# Redesigning a minibinder for a bacterial winged helix-turn-helix protein

The starting design is a 63-residue minibinder with three helices, the first and third of which do most of the work against its target, a bacterial winged helix-turn-helix domain-containing protein.

Target sequence: MEKKNNDKEKLKALRQERAAYIENAREKIKTNNKLFKKIKAQIKDQAMTIPQIALEIKEPASKVLVYVSGLKKFGMAVEKEKDGDYYKYQLSSTD

Starting design: SEDSELVEKAVEAAVNLKKSKKDPEIREESLKFIKELISRPPHPNEKTRMAGMNVYMIVILGL

Predicted starting complex, target first:
């Protein structure tokens, strides 16, 4: 009886922990996609450097770098010409 | 919606890898699923690429 109740409580706690991770992931997907959308809008019709993008969307350049690197890794953005020490990035044309 | 579903499945797979010392078959299955989503070169399907990108951001980079 006591052992059976302990196992039931442990299983409930595990289910709650998994549900929390999934819900946290849903929040992160929403946040990430919102930022990807902002970046994509900036570089859809023009190439821009990371500092230029960061200025326009009002986000730190270090953060924008990570997200643009993600877009590049997954084939959604490409490096264009350099502007000084920085590459410009533009959205891949895959309409 | 569709990419959210794939990312959620990948998060579950990541939990199996990180939090559980479960059956090696479950761990291997979970690893195969995650690898497929973040494959190299990028997946030809755009929605799968979006899902893979979110998995990479969330599971690998912690964002």
């Amino acid at each position: 009886m006591e052992k059976k109740n302990n196992d039931k409580e442990k299983l409930k706690a595990l289910r709650q922990e998994r549900a929390a991770y999934i819900e946290n992931a849903r929040e992160k997907i929403k946040t990430n996609n919102k930022l990807f959308k902002k970046i994509k809008a900036q570089i859809k019709d023009q190439a821009m450097t990371i500092p230029q993008i960061a200025l326009e969307i009002k986000e730190p350049a270090s953060k924008v770098l990570v997200y643009v690197s993600g877009l590049k890794k997954f084939g959604m953005a490409v490096e264009k010409e350099k502007d000084g020490d920085y590459y410009k990035y533009q959205l891949s044309s895959t309409d | 919606s569709e990419d959210s579903e794939l990312v959620e499945k990948a998060v579950e797979a990541a939990v199996n890898l990180k939090k559980s010392k479960k059956d090696p078959e479950i761990r291997e299955e979970s690893l195969k699923f995650i690898k497929e989503l973040i494959s190299r070169p990028p997946h030809p399907n755009e929605k799968t690429r979006m899902a893979g990108m979110n998995v990479y951001m969330i599971v690998i980079l912690g964002l």

The binder's first helix lies along the target's stretch from Glu17 to Ile29. Its third sets Met53, Tyr56 and Met57 against a largely hydrophobic patch that includes the target's Phe36, Tyr67 and Phe74. Every structure and outcome here is computed; none is measured.

## R49L and M53W

What does pairing R49L with M53W do? It is predicted to be severely damaging. The binder's Arg49 originally hydrogen-bonds to the backbone of target Phe74, while Met53 nestles among the target's Phe36, Gly70, Leu71, Phe74 and Met76. The variant cannot be placed reliably, so a lost bond and overcrowding are only possible explanations.

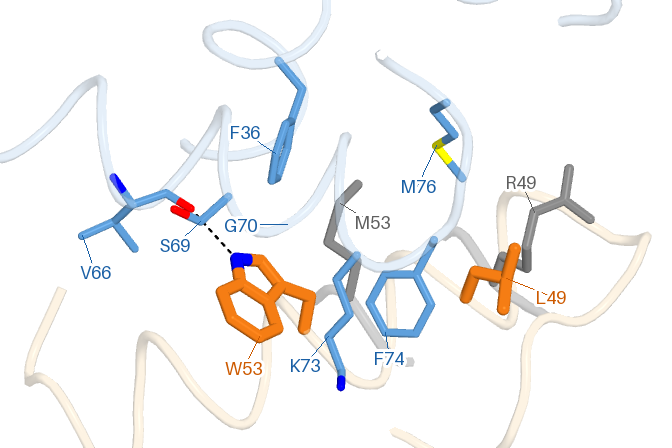
M53W and R49L near target Phe36, Phe74 and Met76, with old side chains gray, new ones orange and target residues blue. In every panel, a dashed line is a polar contact in that particular model; a bond that most other predictions lack is treated as absent in the text.

## K19R and G62M

How do K19R and G62M fare? Predicted binding is weaker. Arginine keeps lysine's salt bridge to target Glu17 but loses its hydrogen bond and packing with Tyr21. Methionine, like the loop glycine it replaces, only grazes target Lys28.

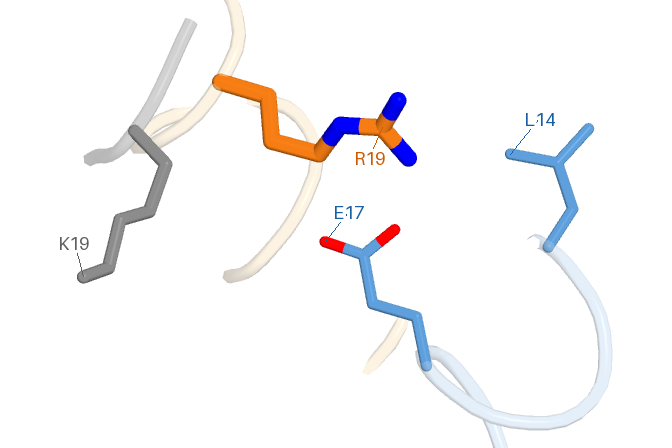
K19R near target Leu14 and Glu17, with the old binder overlaid on the new pose.

## V7W and L61F

What about the aromatic pair V7W and L61F? It underperforms in silico. Tryptophan adds target Ala25 to valine's contact with Ile29, and phenylalanine rests on target Val66, which leucine hardly reaches. Packing against target Arg18 and Arg26 disappears, however, perhaps because the extra bulk shifts the first helix.

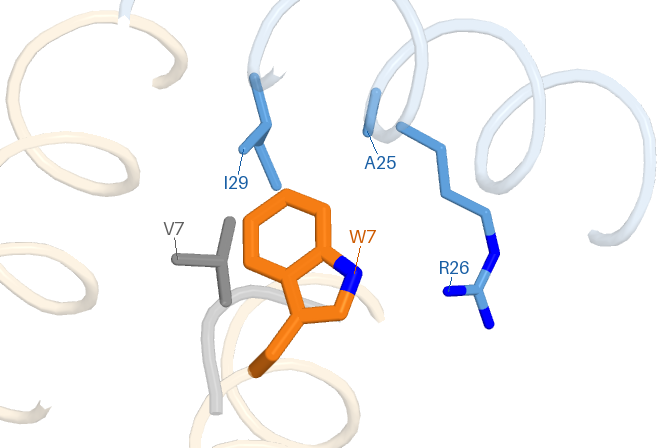
V7W beside target Ala25, Arg26 and Ile29.

## E12D and G52E

Do E12D and G52E make a difference? They are predicted to be tolerated, without a gain. The shorter aspartate leaves target Ile22 for a salt bridge with Arg18, and glutamate gives the binder's third helix a side chain against target Phe74. Lost packing along the first helix may offset these additions.

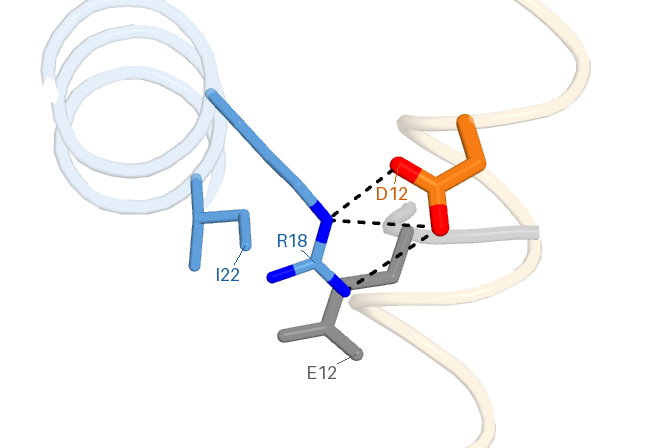
E12D with target Arg18 and Ile22.

## K19Q and M50Q

What follows from K19Q and M50Q? The modelled interface improves. Gln19 trades lysine's salt bridge and Tyr21 contacts for hydrogen bonds to target Glu17 and Arg18; a neutral amide may suit these oppositely charged neighbours. Gln50 gives up methionine's packing on target Met76 and sits loosely near Asn33 and Lys40. Their contributions cannot be separated, and both enter the best design so far.

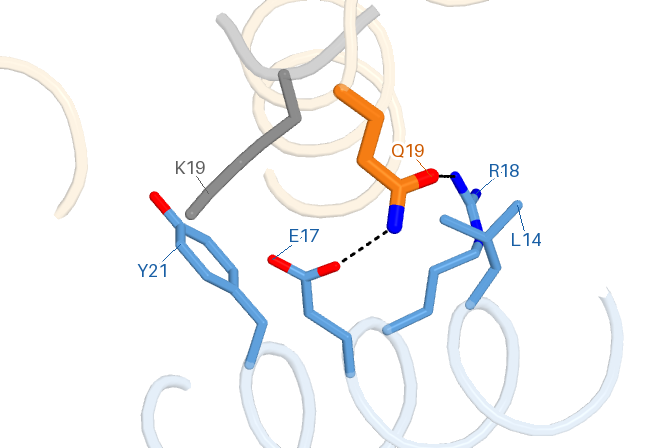
K19Q among target Leu14, Glu17, Arg18 and Tyr21.

## I34L, Y56W and M57L

How does the trio I34L, Y56W and M57L compare? Predicted binding weakens. Tryptophan extends tyrosine's contacts with target Lys73 and Phe74 to Ser69 and Gly70. Leu57 keeps methionine's hold on target Phe36 and Tyr67 and adds Asn32, while binder position 34 stays off the interface. These contacts do not explain the decline.

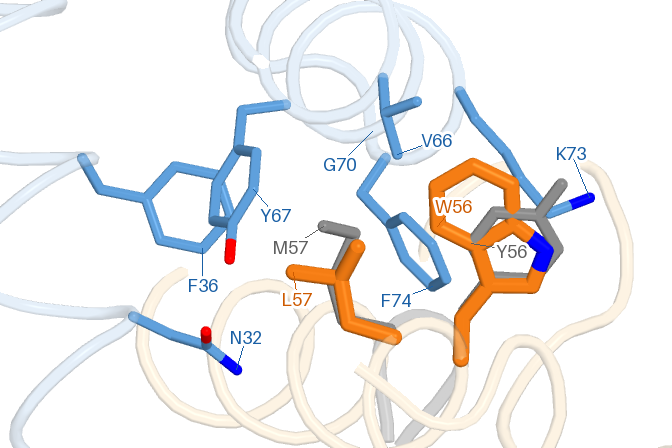
Y56W and M57L facing target Phe36, Tyr67, Lys73 and Phe74.

## G52Q and L61Q

Where do G52Q and L61Q leave the design? Predicted binding is essentially unchanged. Gln52 leans on target Phe74, and Gln61 exchanges leucine's glancing contact with target Val66 for hydrogen bonds to Asn32 and Tyr67. Losses elsewhere, including binder Asn54's bond to target Asn33, may cancel the benefit. The pair is set aside.

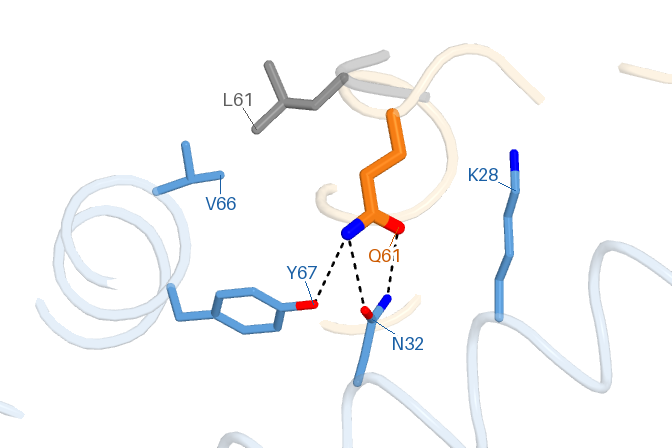
L61Q among target Lys28, Asn32, Val66 and Tyr67.

## N16K and L37R

What comes of N16K and L37R? The modelled interface deteriorates sharply. Lys16 loses asparagine's hydrogen bond to target Arg18 and finds no lasting partner. Arg37, like the leucine before it, only brushes target Phe74. Repulsion from Arg18 or disruption of the binder's own packing could be responsible.

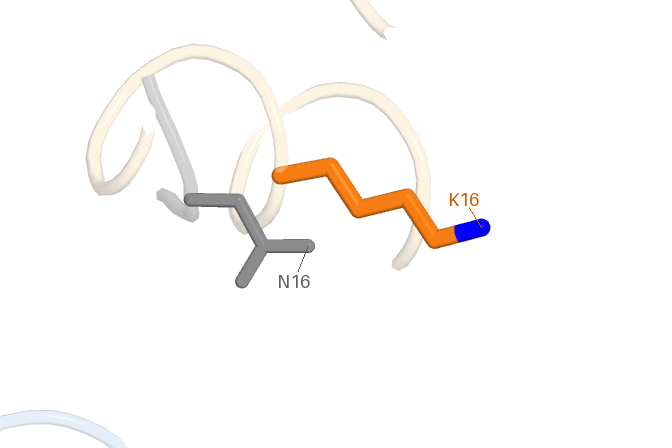
N16K, with the old binder overlaid on the new pose and no target residue near enough to draw.

## I38Y and M57F

And I38Y with M57F? This pair is predicted to be damaging. Tyr38 makes firmer contact with target Phe74 than isoleucine does, and Phe57 adds target Val66 and Gly70 to methionine's Phe36 and Tyr67. Binder Val7 loses target Ile29, hinting that the rigid rings disturb the fit further away.

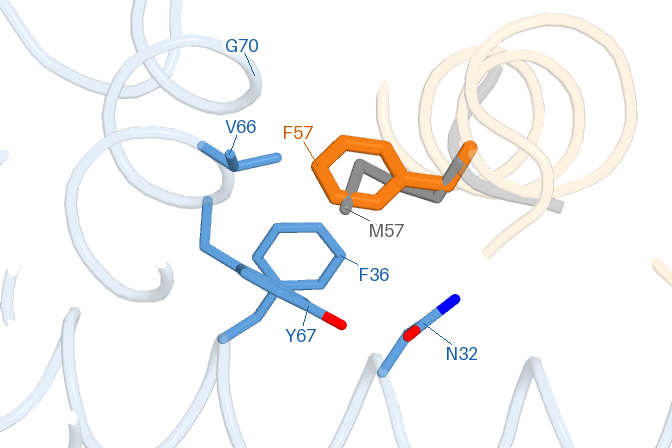
M57F against target Phe36, Val66, Tyr67 and Gly70.

## V11I, G52Q and L61Q

What happens when V11I joins G52Q and L61Q? The combination outperforms the best design so far in silico. Ile11 keeps valine's contacts with target Ile22 and Ala25, exchanging Tyr21 for Ile29. Gln52 again meets target Phe74, and Gln61 again bonds to Asn32 and Tyr67.

Since the glutamines alone make little difference, V11I appears to tip the balance, plausibly by filling this hydrophobic stretch better. All three replacements carry forward.

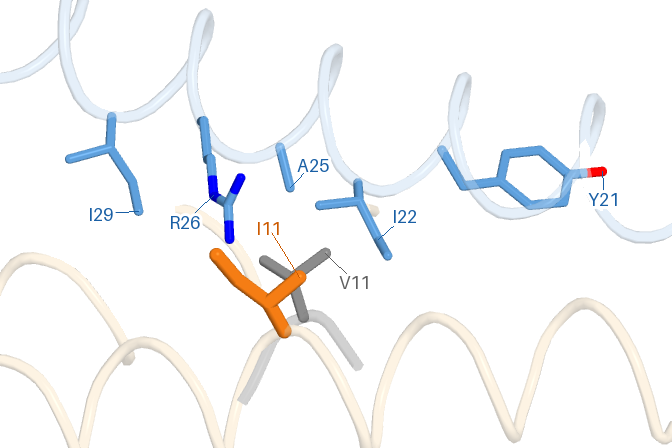
V11I beside target Tyr21, Ile22, Ala25 and Ile29.

## I38T and I60Y

How does the interface respond to I38T and I60Y? In the model, it deteriorates. Threonine loses isoleucine's faint contact with target Lys73, while tyrosine turns a light touch on target Val66 into packing. Binder Gln61 slips off target Lys28, but these small shifts offer no clear cause.

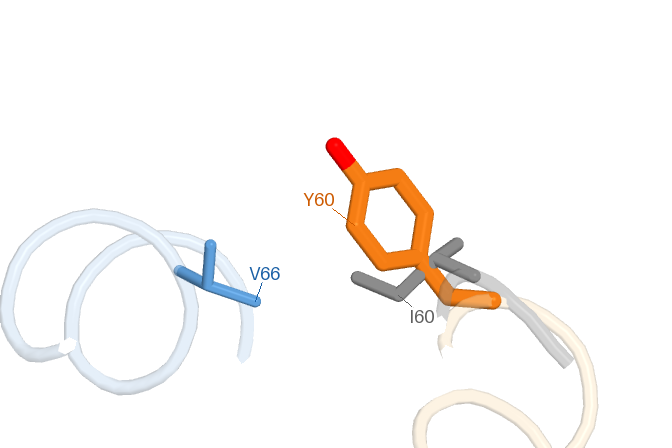
I60Y next to target Val66.

## I38E and M53L

What is the effect of I38E and M53L? The design performs about the same in silico and is not kept. Glu38, like isoleucine, only skims target Lys73. Leu53 retains target Phe36, Gly70 and Phe74 but loses methionine's reach to Leu71 and Met76, suggesting that a shorter hydrophobic side chain can serve here.

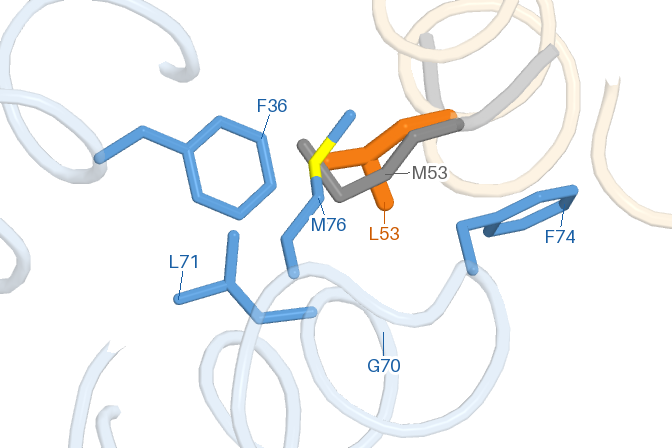
M53L among target Phe36, Gly70, Leu71, Phe74 and Met76.

## K18A and I38T

How do K18A and I38T perform together? Predicted binding is weaker. Alanine still touches target Tyr21, though with less surface than lysine offers, and position 38 remains marginal to target Lys73. Both variants containing I38T underperform, so threonine's modest helix preference may matter, although it is never tried alone.

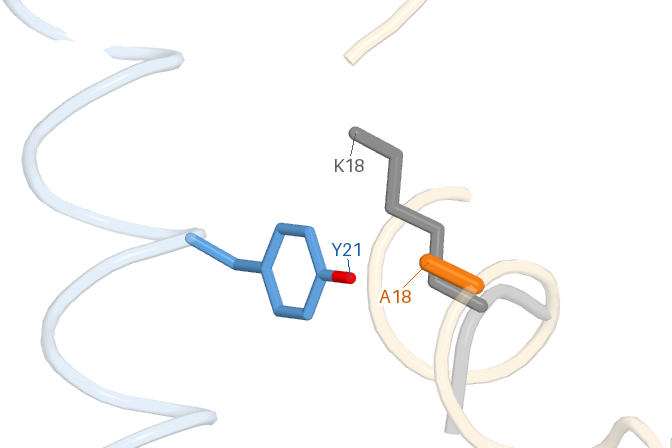
K18A beside target Tyr21.

## A14L and Y56W

What do A14L and Y56W bring? They are predicted to be advantageous, and both are kept. Trp56 spreads beyond tyrosine's footprint on target Lys73 and Phe74 to Ser69 and Gly70, where small residues leave room for a broad ring. Binder position 14 has no consistent target contact before or after, so leucine may act within the binder.

The same tryptophan underperforms alongside I34L and M57L in an earlier background, so it cannot take sole credit.

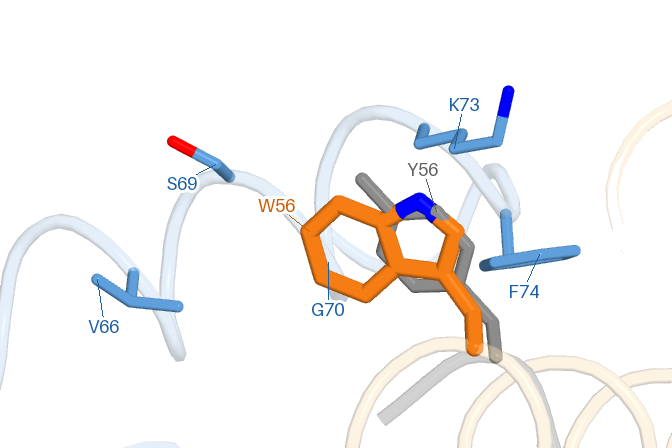
Y56W over target Ser69, Gly70, Lys73 and Phe74.

## M57L and I60R

Do M57L and I60R change the picture? They are predicted to be tolerated, and the best design so far stands. Leucine keeps methionine's contacts with target Asn32, Phe36 and Tyr67 but loses Val66, which position 60 only grazes as isoleucine or arginine. Binder Gln61 loses its bond to target Tyr67 at no evident cost.

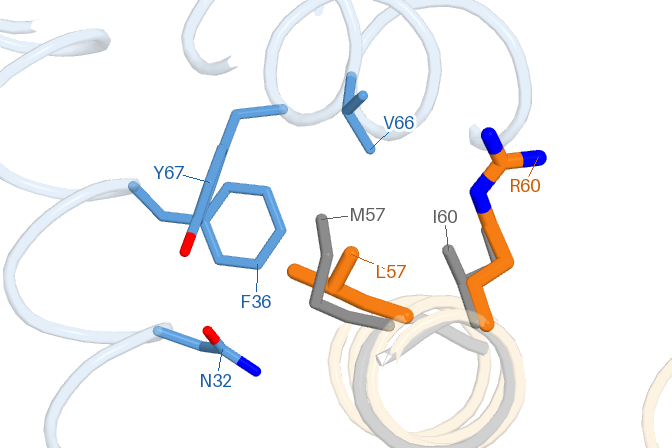
M57L and I60R near target Asn32, Phe36, Val66 and Tyr67.

## V7A, E46Y and R49M

What results from V7A, E46Y and R49M? Predicted binding is much weaker. Alanine nearly loses valine's contact with target Ile29. Tyr46, replacing a peripheral glutamate, bonds to target Lys40 and packs against Met76 and Asp95. Met49 rests on target Phe74 and Met76 but cannot reproduce arginine's bond to the Phe74 backbone. Both trials that remove Arg49 fare very poorly, which suggests that bond matters without proving it.

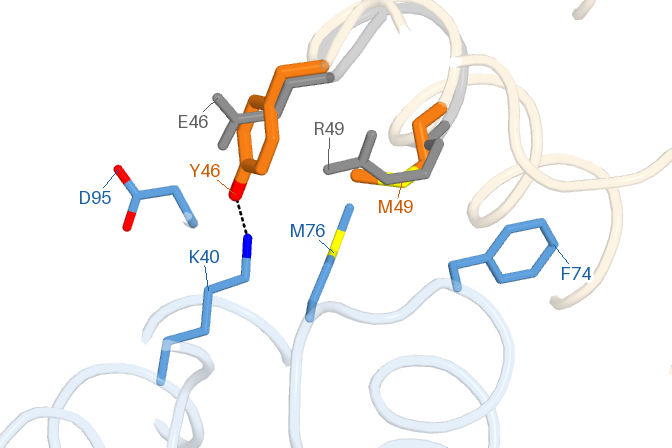
E46Y and R49M near target Lys40, Phe74, Met76 and Asp95.

## D23N and M57L

How does M57L fare with D23N? The modelled interface is about as good as before, and neither replacement is kept. Binder loop position 23 has no stable target contact in either form. Leu57 again loses target Val66 while holding Asn32, Phe36 and Tyr67, supporting leucine as a workable alternative to methionine.

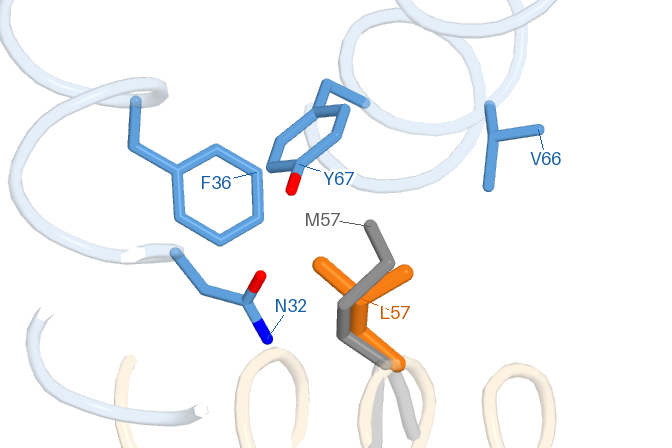
M57L with target Asn32, Phe36, Val66 and Tyr67.

## The overall best design

The best design carries V11I, A14L, K19Q, M50Q, G52Q, Y56W and L61Q. It far outperforms the start in silico, and its interface is confidently predicted.

Final sequence: SEDSELVEKAIEALVNLKQSKKDPEIREESLKFIKELISRPPHPNEKTRQAQMNVWMIVIQGL

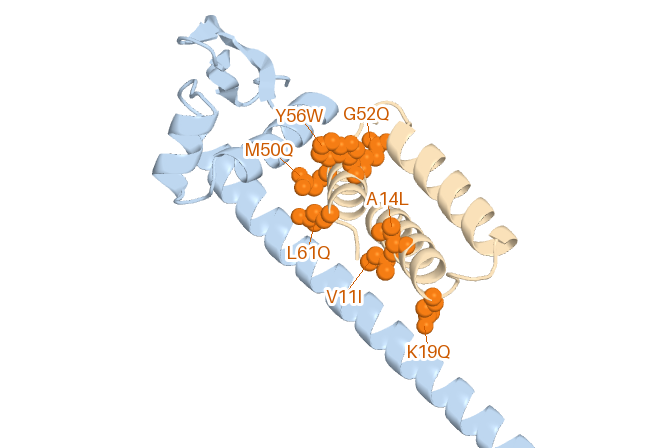
The final complex, with the target pale blue, the binder pale orange and side chains that differ from the start as orange spheres.

## What this target wants

The predictions favor a hydrophobic centre on the binder's third helix. Methionine, or leucine, suits positions 53 and 57 against target Phe36 and its neighbours, while tryptophan at 56 covers target Ser69, Gly70, Lys73 and Phe74. Polar binder residues surround this centre: Arg49 bonds to the target's Phe74 backbone, Gln50 to Asn33 and Lys40, Asn54 to Asn33, and Gln61 to Asn32 and Tyr67.

On the first helix, they favor medium-sized aliphatic side chains, with Val7, Ile11 and Val15 along the target's Tyr21, Ile22, Ala25 and Ile29. The binder's neutral Asn16 and Gln19 hydrogen-bond to target Arg18, and its Glu8 pairs with target Arg26.

The models counsel against removing the binder's Arg49, adding positive charge at 16 or 37, placing threonine at 38, or putting bulky rings at 7, 53 or 57. Each warning comes from combined replacements, so individual blame remains uncertain.